# Two helices on a strand-and-loop face: substitutions against an M23 peptidase domain

The target is a Peptidase M23 domain-containing protein from Spirochaetota. The binder is a 66-residue minibinder that lays two helices across a patch of strands and loops. Substitutions were tried in pairs, each pair on the best design so far, called the current lead.

Target sequence: MGGEPASTPAALLWPHPGKREALSGRITGALIYGQAGDRVLSVSTGLVVWVGPYRGFSRVVLIESENGYTYVYGGNEETLVAVGDRVRKGTQIGLLGRNAHQGIPQLYFLVYRDGVPVDPSQAPRS

Starting design: EFSAAFRAVAKAMQEYFERQMEEMEEELGDDDGDEDREEIYATSFADFIRYLISLRREFRRRERRQ

Computed backbone of the complex, before any changes:
């Protein structure tokens, strides 16, 4: 990954440490590559407002923070939280699965501010 | 503690968006590639997520901060 020459900045927490690709178009967010069974972490403190399967995305978790942000984690083969749970930054919320068509272990990470998609690298990690 | 009404509406809308996605997939020909299917999935998912966020805001207004 070129274009980040800084040697030791404080690293943002991501739900998984794997390689990231920016998503644009219909989905704005990040696609993060890993291995099946890897841990998926909440990047924020917040309230779990949705947990469930969605065709094409395996199991999905939505976490709502107090600062008006909603964090979306798709691609989980299993989820470890339920609607109504409060989680802290760094809490494991799921296990990474494989995408439905190619079997590739991919995590979809999307962030919204008041219903508008935002670049996940610009979202708070509170 | 989480509203049963919110959960029921969210589930119904999930089923609606997934059915719409399935109908769009059926309109694809045998020769259509995985890219067209991915577009359908992405569109459906984006719509569902925006709907959930909007629904959540509506339910928060009904629960109202005191």
């Amino acid at each position: 990954m070129g274009g980040e020459p800084a040697s030791t900045p404080a690293a943002l927490l991501w739900p998984h440490p794997g390689k990231r690709e920016a998503l644009s178009g219909r989905i704005t967010g990040a696609l993060i590559y890993g291995q099946a069974g890897d841990r998926v972490l909440s990047v924020s403190t917040g309230l779990v407002v949705w947990v469930g399967p969605y065709r094409g995305f395996s199991r999905v978790v939505l976490i709502e923070s107090e600062n008006g942000y909603t964090y979306v984690y798709g691609g989980n083969e299993e989820t470890l939280v339920a609607v109504g749970d409060r989680v802290r930054k760094g809490t494991q919320i799921g296990l990474l699965g494989r995408n439905a068509h190619q079997g590739i272990p991919q995590l979809y990470f999307l962030v919204y501010r008041d219903g508008v998609p935002v670049d996940p690298s610009q979202a708070p990690r509170s | 503690e989480f509203s049963a009404a919110f959960r029921a509406v969210a589930k119904a809308m999930q089923e609606y968006f997934e059915r719409q996605m399935e109908e769009m997939e059926e309109e694809l020909g045998d020769d259509d590639g995985d890219e067209d299917r991915e577009e359908i999935y992405a569109t459906s998912f984006a719509d569902f997520i925006r709907y959930l966020i909007s629904l959540r805001r509506e339910f928060r207004r009904r629960e109202r901060r005191q």

The middle of the starting interface is greasy. On helix 2, binder residues F45, F48, I49, L52 and I53 cover target residues that include W50, Y54, F57, L62, V72 and Y112. Helix 1 runs alongside, with A10 and Q14 on the target's W50. Near the binder's start, F2 rests on the target's L47, V49, V83 and G84.

Charge frames this core. Binder residues E22 and E25 pair with the target's R55, E39 pairs with its R26, and R56 and R60 pair with its E64.

Structures and outcomes alike are model predictions, and no experiment has tested any of them.

## 1. E39D and Y41E

Both substitutions sit early in helix 2. E39 formed a salt bridge with the target's R26. Y41 lay against R55, G56, F57 and H101, and hydrogen-bonded to H101.

The candidate ranked about level with the starting design, which stayed the current lead. D39 kept the salt bridge to R26. E41 kept the hydrogen bond to H101 and gained a salt bridge with R55, but lost the tyrosine's packing. New charge pairing may roughly have offset the lost aromatic contact.

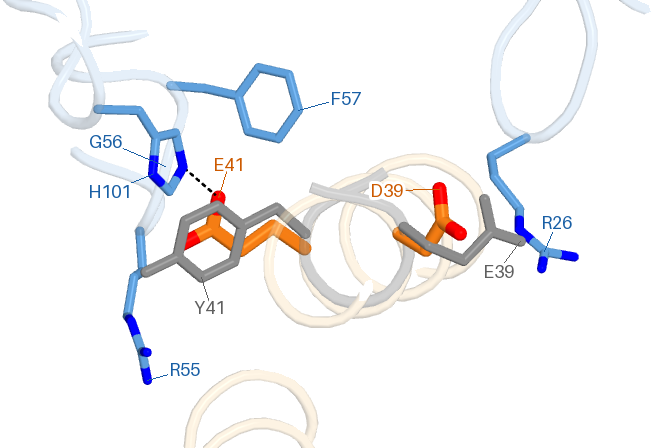
Binder substitutions Y41E and E39D near target residues R26, R55, G56, F57 and H101 (old side chains gray, new ones orange, target residues blue). Here and below, any dashes link polar atoms that lie close in one sampled model; only those that persist from model to model count as bonds in the text.

## 2. A10F and F45N

A10, on helix 1, touched the target's W50. F45, in the middle of helix 2, filled a pocket formed by Y54, F57, V60, V72 and L110.

This candidate ranked far lower than the current lead and was dropped. The model gave no placement it could trust, so no new contacts can be read. A polar asparagine is a poor match for such a greasy pocket, though the bulkier F10 could also have contributed.

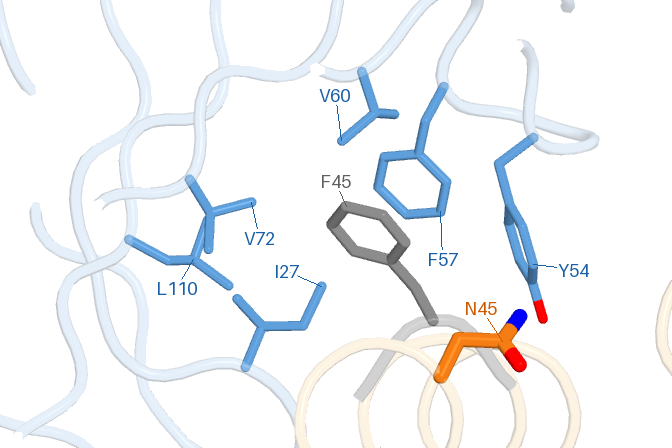
Binder substitution F45N, laid onto the earlier design's pose, with target residues I27, Y54, F57, V60, V72 and L110.

## 3. R37Q and S44T

R37, at the start of helix 2, leaned on the target's H101. S44 hydrogen-bonded to Y54 through both its backbone and its side chain.

The pair is expected to reduce affinity, so the lead did not change. T44 kept both hydrogen bonds, while Q37 made no lasting contact. Over on helix 1, Q14 and E18 lost their packing on Y54, and E18 lost its hydrogen bond to the backbone of R55. The shorter, uncharged Q37 may reach H101 less well, but that alone does not explain the changes on helix 1.

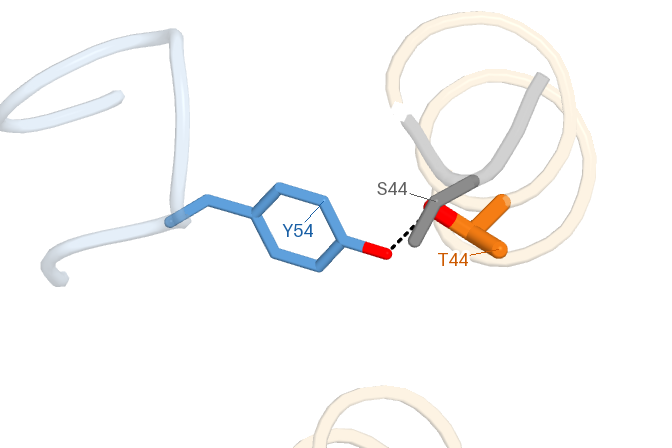
Binder substitution S44T beside target residue Y54.

## 4. F6I and E22K

F6, on helix 1, only grazed the target's V49. E22, further along the same helix, packed against R55 and formed a salt bridge with it.

The candidate is predicted to bind more weakly, and the starting design remained in front. Neither new side chain held a stable contact. K22 puts a positive charge near the positive R55, which probably replaces attraction with repulsion. F6I came along too, so the blame cannot be assigned with certainty.

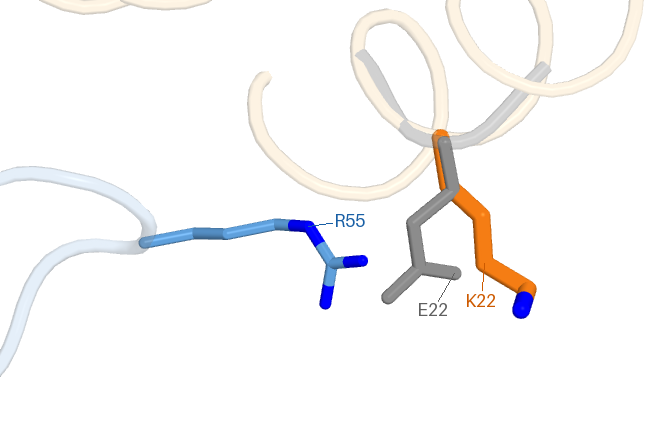
Binder substitution E22K near target residue R55.

## 5. M21G and L52R

M21, on helix 1, packed on the target's Y54 and R55. L52, on helix 2, sat against W50 and L62.

The result ranked far lower, and neither change was kept. Again there was no trustworthy pose, so the contacts cannot say why. A likely factor is the charged R52 in a spot where leucine had met hydrophobic neighbors. G21 also removes a whole side chain.

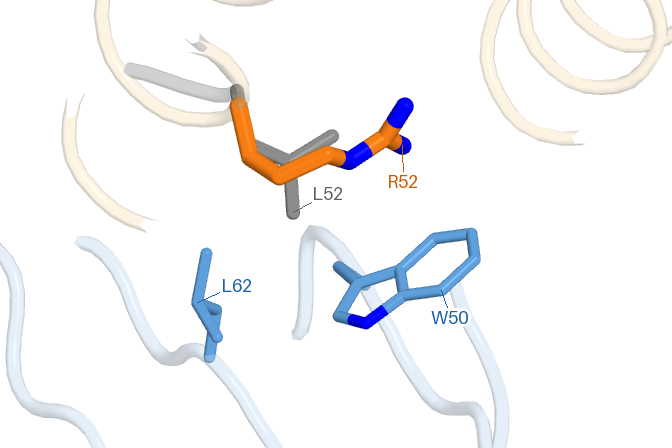
Binder substitution L52R near target residues W50 and L62.

## 6. F6E and E18A

F6 grazed V49, as before. E18, on helix 1, packed on the target's Y54 and R55, and its side chain hydrogen-bonded to the backbone of R55.

Predicted affinity fell a long way, and the lead stood. E6 and A18 both lacked steady contacts. Y41 gained a hydrogen bond to R55, but F2 lost V49, A10 lost W50, and Q14 lost its hydrogen bond to the backbone of P53. Alanine is too small and nonpolar to replace what E18 did, which may be part of the cause.

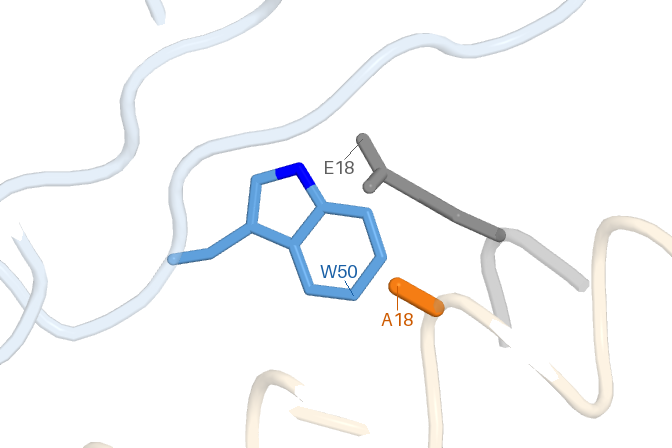
Binder substitution E18A, with the old binder laid onto the new pose, near target residue W50.

## 7. M21Q and A46V

M21 packed on the target's Y54 and R55. A46, on helix 2, lightly touched R26 and Y112.

This candidate is predicted to bind more tightly than the starting design, and it became the current lead. Q21 hydrogen-bonded to both the side chain and the backbone of R55 while still packing on it. V46 packed on I27. A polar side chain beside arginine and a larger nonpolar one beside isoleucine both make chemical sense, but the two were never separated.

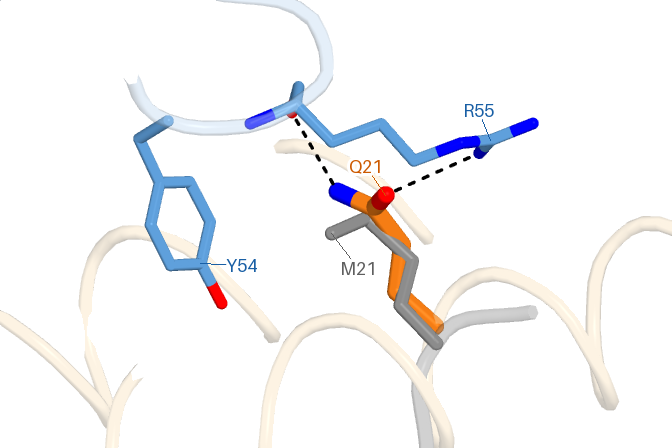
Binder substitution M21Q near target residues Y54 and R55.

## 8. A42Y and R50L

In the new lead, A42 touched the target's R26 and I27, and R50 lay on Y112. Both are on helix 2.

The pair is expected to enhance affinity, and it was carried forward as the current lead. Y42 reached L23, I27, F57 and Y108, while L50 covered Y112 and G115. The likely reason is greater nonpolar and aromatic contact, though which substitution mattered more is unknown.

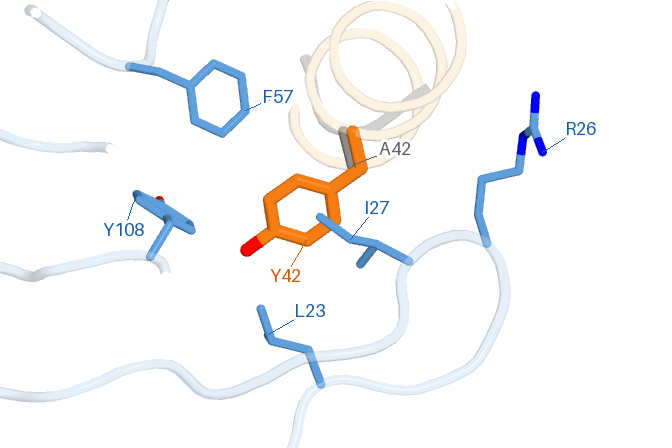
Binder substitution A42Y near target residues L23, R26, I27, F57 and Y108.

## 9. F45M and R60Y

F45 still filled the pocket of Y54, F57, V60, V72 and L110. R60, late in helix 2, formed a salt bridge with the target's E64.

The candidate ranked far lower, leaving the lead as it was. M45 kept Y54, F57 and V60 but lost V72 and L110. Y60 exchanged the salt bridge for packing and a hydrogen bond, still with E64. Methionine has no aromatic ring, so it may fill the pocket less well.

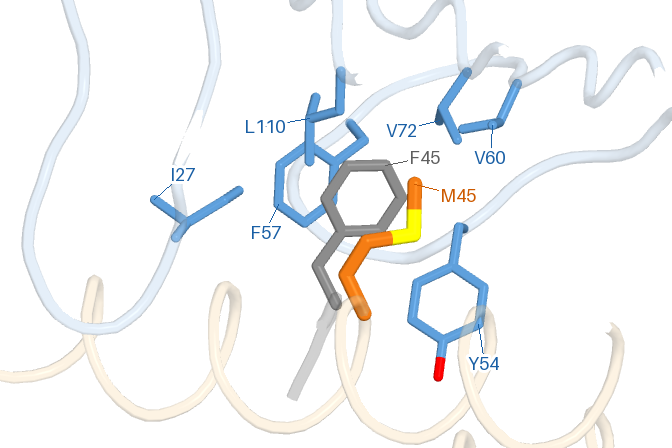
Binder substitution F45M near target residues I27, Y54, F57, V60, V72 and L110.

## 10. F17A and Y41E

F17, on helix 1, packed on the target's Y54. In the current lead, Y41 packed on G56 and F57.

The outcome was a lower rank, and the lead held. E41 formed a salt bridge with R55 and a hydrogen bond to H101. A17 touched W50 and Y54, but A10 and Q14 lost W50. The added charge pairing evidently did not make up for the rest, and the smaller A17 may be one reason.

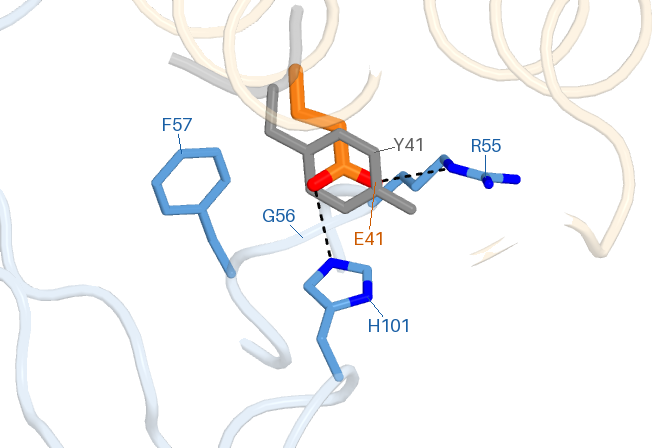
Binder substitution Y41E near target residues R55, G56, F57 and H101.

## 11. F2M and Y41E

F2 packed on the target's L47, V49, V83 and G84. Y41 again started on G56 and F57.

This candidate, too, is predicted to bind more weakly, so nothing was carried forward. E41 made the same new contacts with R55 and H101, but M2 kept only G84. Losing the phenyl ring at position 2 may have cost more than the new charge pair returned.

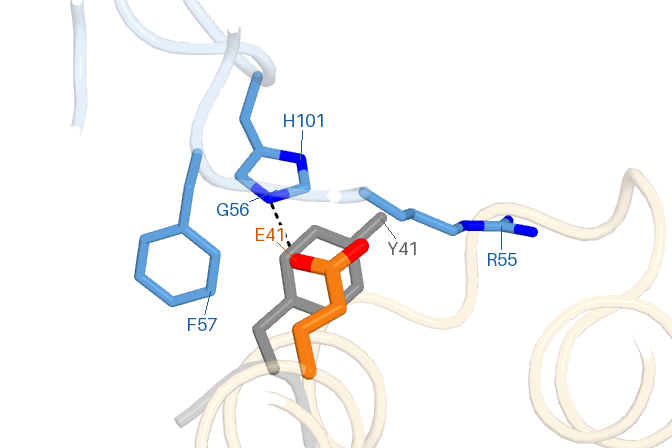
Binder substitution Y41E, in the candidate with F2M, near target residues R55, G56, F57 and H101.

## 12. Y42V and R56Q

Y42 covered the target's L23, I27, F57 and Y108. R56, on helix 2, packed on E64 and formed a salt bridge with it.

The candidate ranked about the same, and the current lead was retained. V42 touched only I27, and Q56 moved to V49, giving up the salt bridge. The contacts do not explain why so much could be lost at so little predicted cost. The result also leaves it less certain that Y42 itself drove the earlier gain.

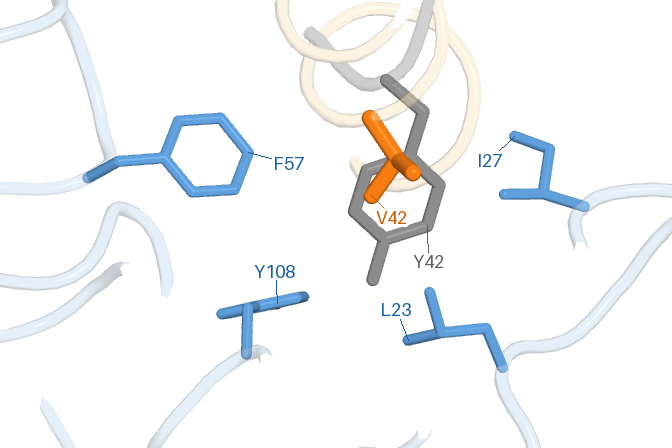
Binder substitution Y42V near target residues L23, I27, F57 and Y108.

## 13. L52I and R56I

L52 sat on the target's W50 and L62, and R56 paired with E64.

Here the candidate ranked lower and was set aside. I52 kept L62 but lost W50, while I56 touched V49 and E64 without a salt bridge. Isoleucine is as greasy as leucine but shaped differently, which may explain the lost contact with W50.

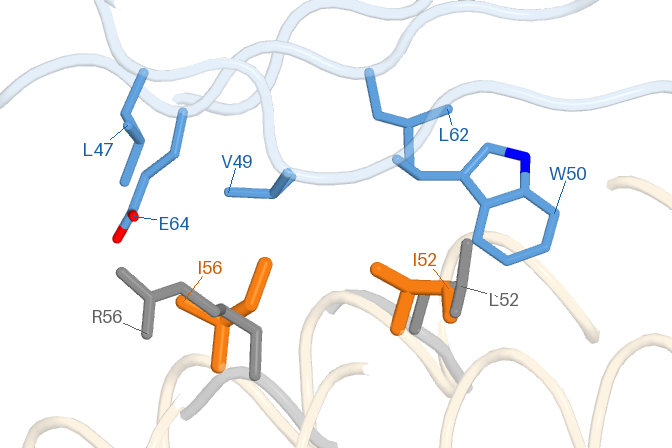
Binder substitutions R56I and L52I near target residues L47, V49, W50, L62 and E64.

## 14. F2M and T43D

F2 held its four-residue patch of L47, V49, V83 and G84. T43, on helix 2, just brushed the target's R26.

The pair is expected to reduce affinity, and the lead stayed in place. D43 formed a salt bridge with R26. M2 kept V83 and G84 but lost L47 and V49, while F6 moved onto L47, V83 and G84. The missing aromatic ring at position 2 is again a plausible cause.

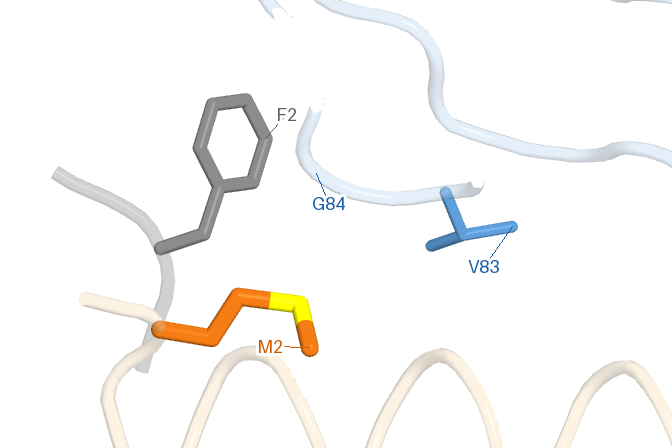
Binder substitution F2M, with the old binder laid onto the new pose, near target residues V83 and G84.

## 15. F17S and E22A

F17 packed on the target's Y54, and E22 paired with R55.

The drop in rank was large, and both substitutions were rejected. S17 still touched Y54 and added W50, but A22 made no steady contact. Losing a negative charge beside R55 is a reasonable part of the explanation, as is a small polar residue replacing an aromatic one.

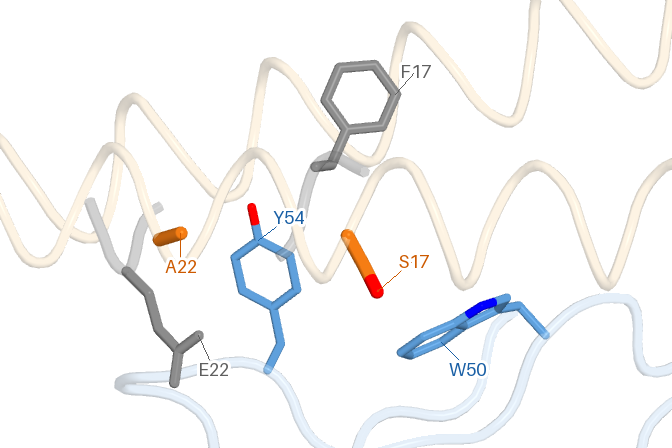
Binder substitutions F17S and E22A, with the old binder laid onto the new pose, near target residues W50 and Y54.

## 16. T43E and R56H

T43 brushed the target's R26, and R56 held its salt bridge with E64.

This candidate ranked far lower, so the lead was unchanged. E43 gained a salt bridge with R26. H56 touched V49 and E64 but formed no salt bridge, and Q14 lost W50. These modest changes do not account for so large a fall.

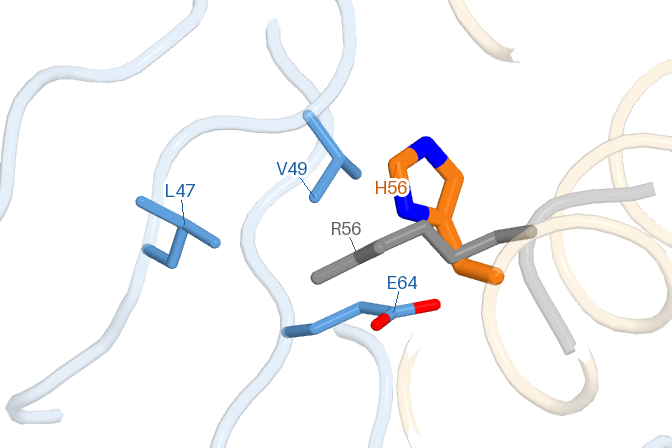
Binder substitution R56H near target residues L47, V49 and E64.

## 17. F45I and R56Y

F45 sat in its pocket of Y54, F57, V60, V72 and L110, and R56 paired with E64.

The candidate is predicted to bind much more weakly, and the lead was kept. I45 touched only Y54 and F57. Y56 packed on L47, V49 and E64 without the salt bridge. Isoleucine is nonpolar but smaller than phenylalanine and has no ring, so it probably leaves the pocket underfilled.

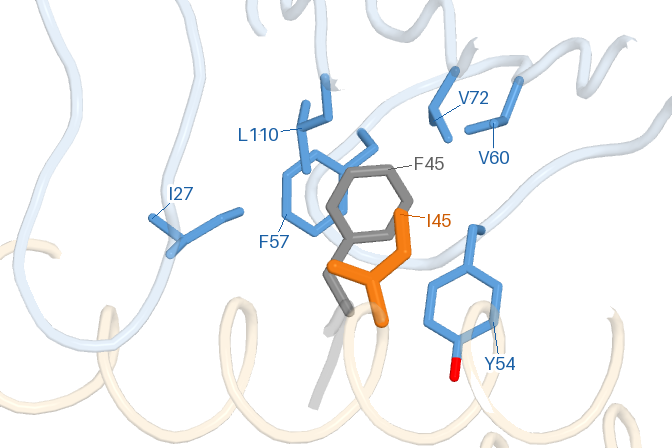
Binder substitution F45I near target residues I27, Y54, F57, V60, V72 and L110.

## The best design

The best-ranked design is the lead from trial 8, which carries M21Q, A42Y, A46V and R50L.

Final design: EFSAAFRAVAKAMQEYFERQQEEMEEELGDDDGDEDREEIYYTSFVDFILYLISLRREFRRRERRQ

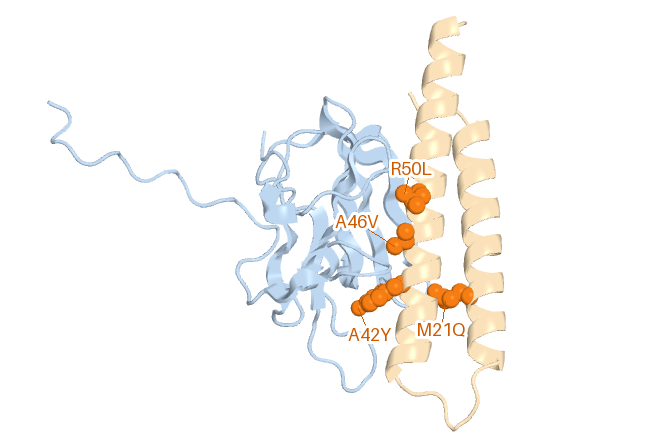
The whole final complex, with the target in pale blue, the binder in pale orange and the side chains that differ from the start as orange spheres.

## What this target wants from a binder

The predictions favor a greasy, aromatic center on helix 2. Binder position 45 is the clearest case: asparagine, methionine and isoleucine all ranked far below phenylalanine, although each came with a second substitution. Position 52 appears to want leucine against the target's W50 and L62, since candidates with arginine or isoleucine there fell. Phenylalanine also looks preferable at positions 2 and 17, with the same caution about paired changes.

Around the target's R55, the predictions favor acids and hydrogen-bonding side chains. Glutamate suits positions 18 and 22, and glutamine at 21 was part of a gain. A positive charge at 22 is best avoided.

Nonpolar side chains at 42, 46 and 50 accompanied the predicted improvements, but valine with Q56 matched tyrosine at 42, so that ring is not clearly required. Arginine at 56 pairs well with the target's E64, yet glutamine was tolerated in that same candidate.

Finally, an added salt bridge is no guarantee. Y41E gained one with R55 three times, and T43D and T43E each gained one with R26, yet none of those candidates outranked its lead. The predictions favor keeping the packed core intact before adding charge at the edge.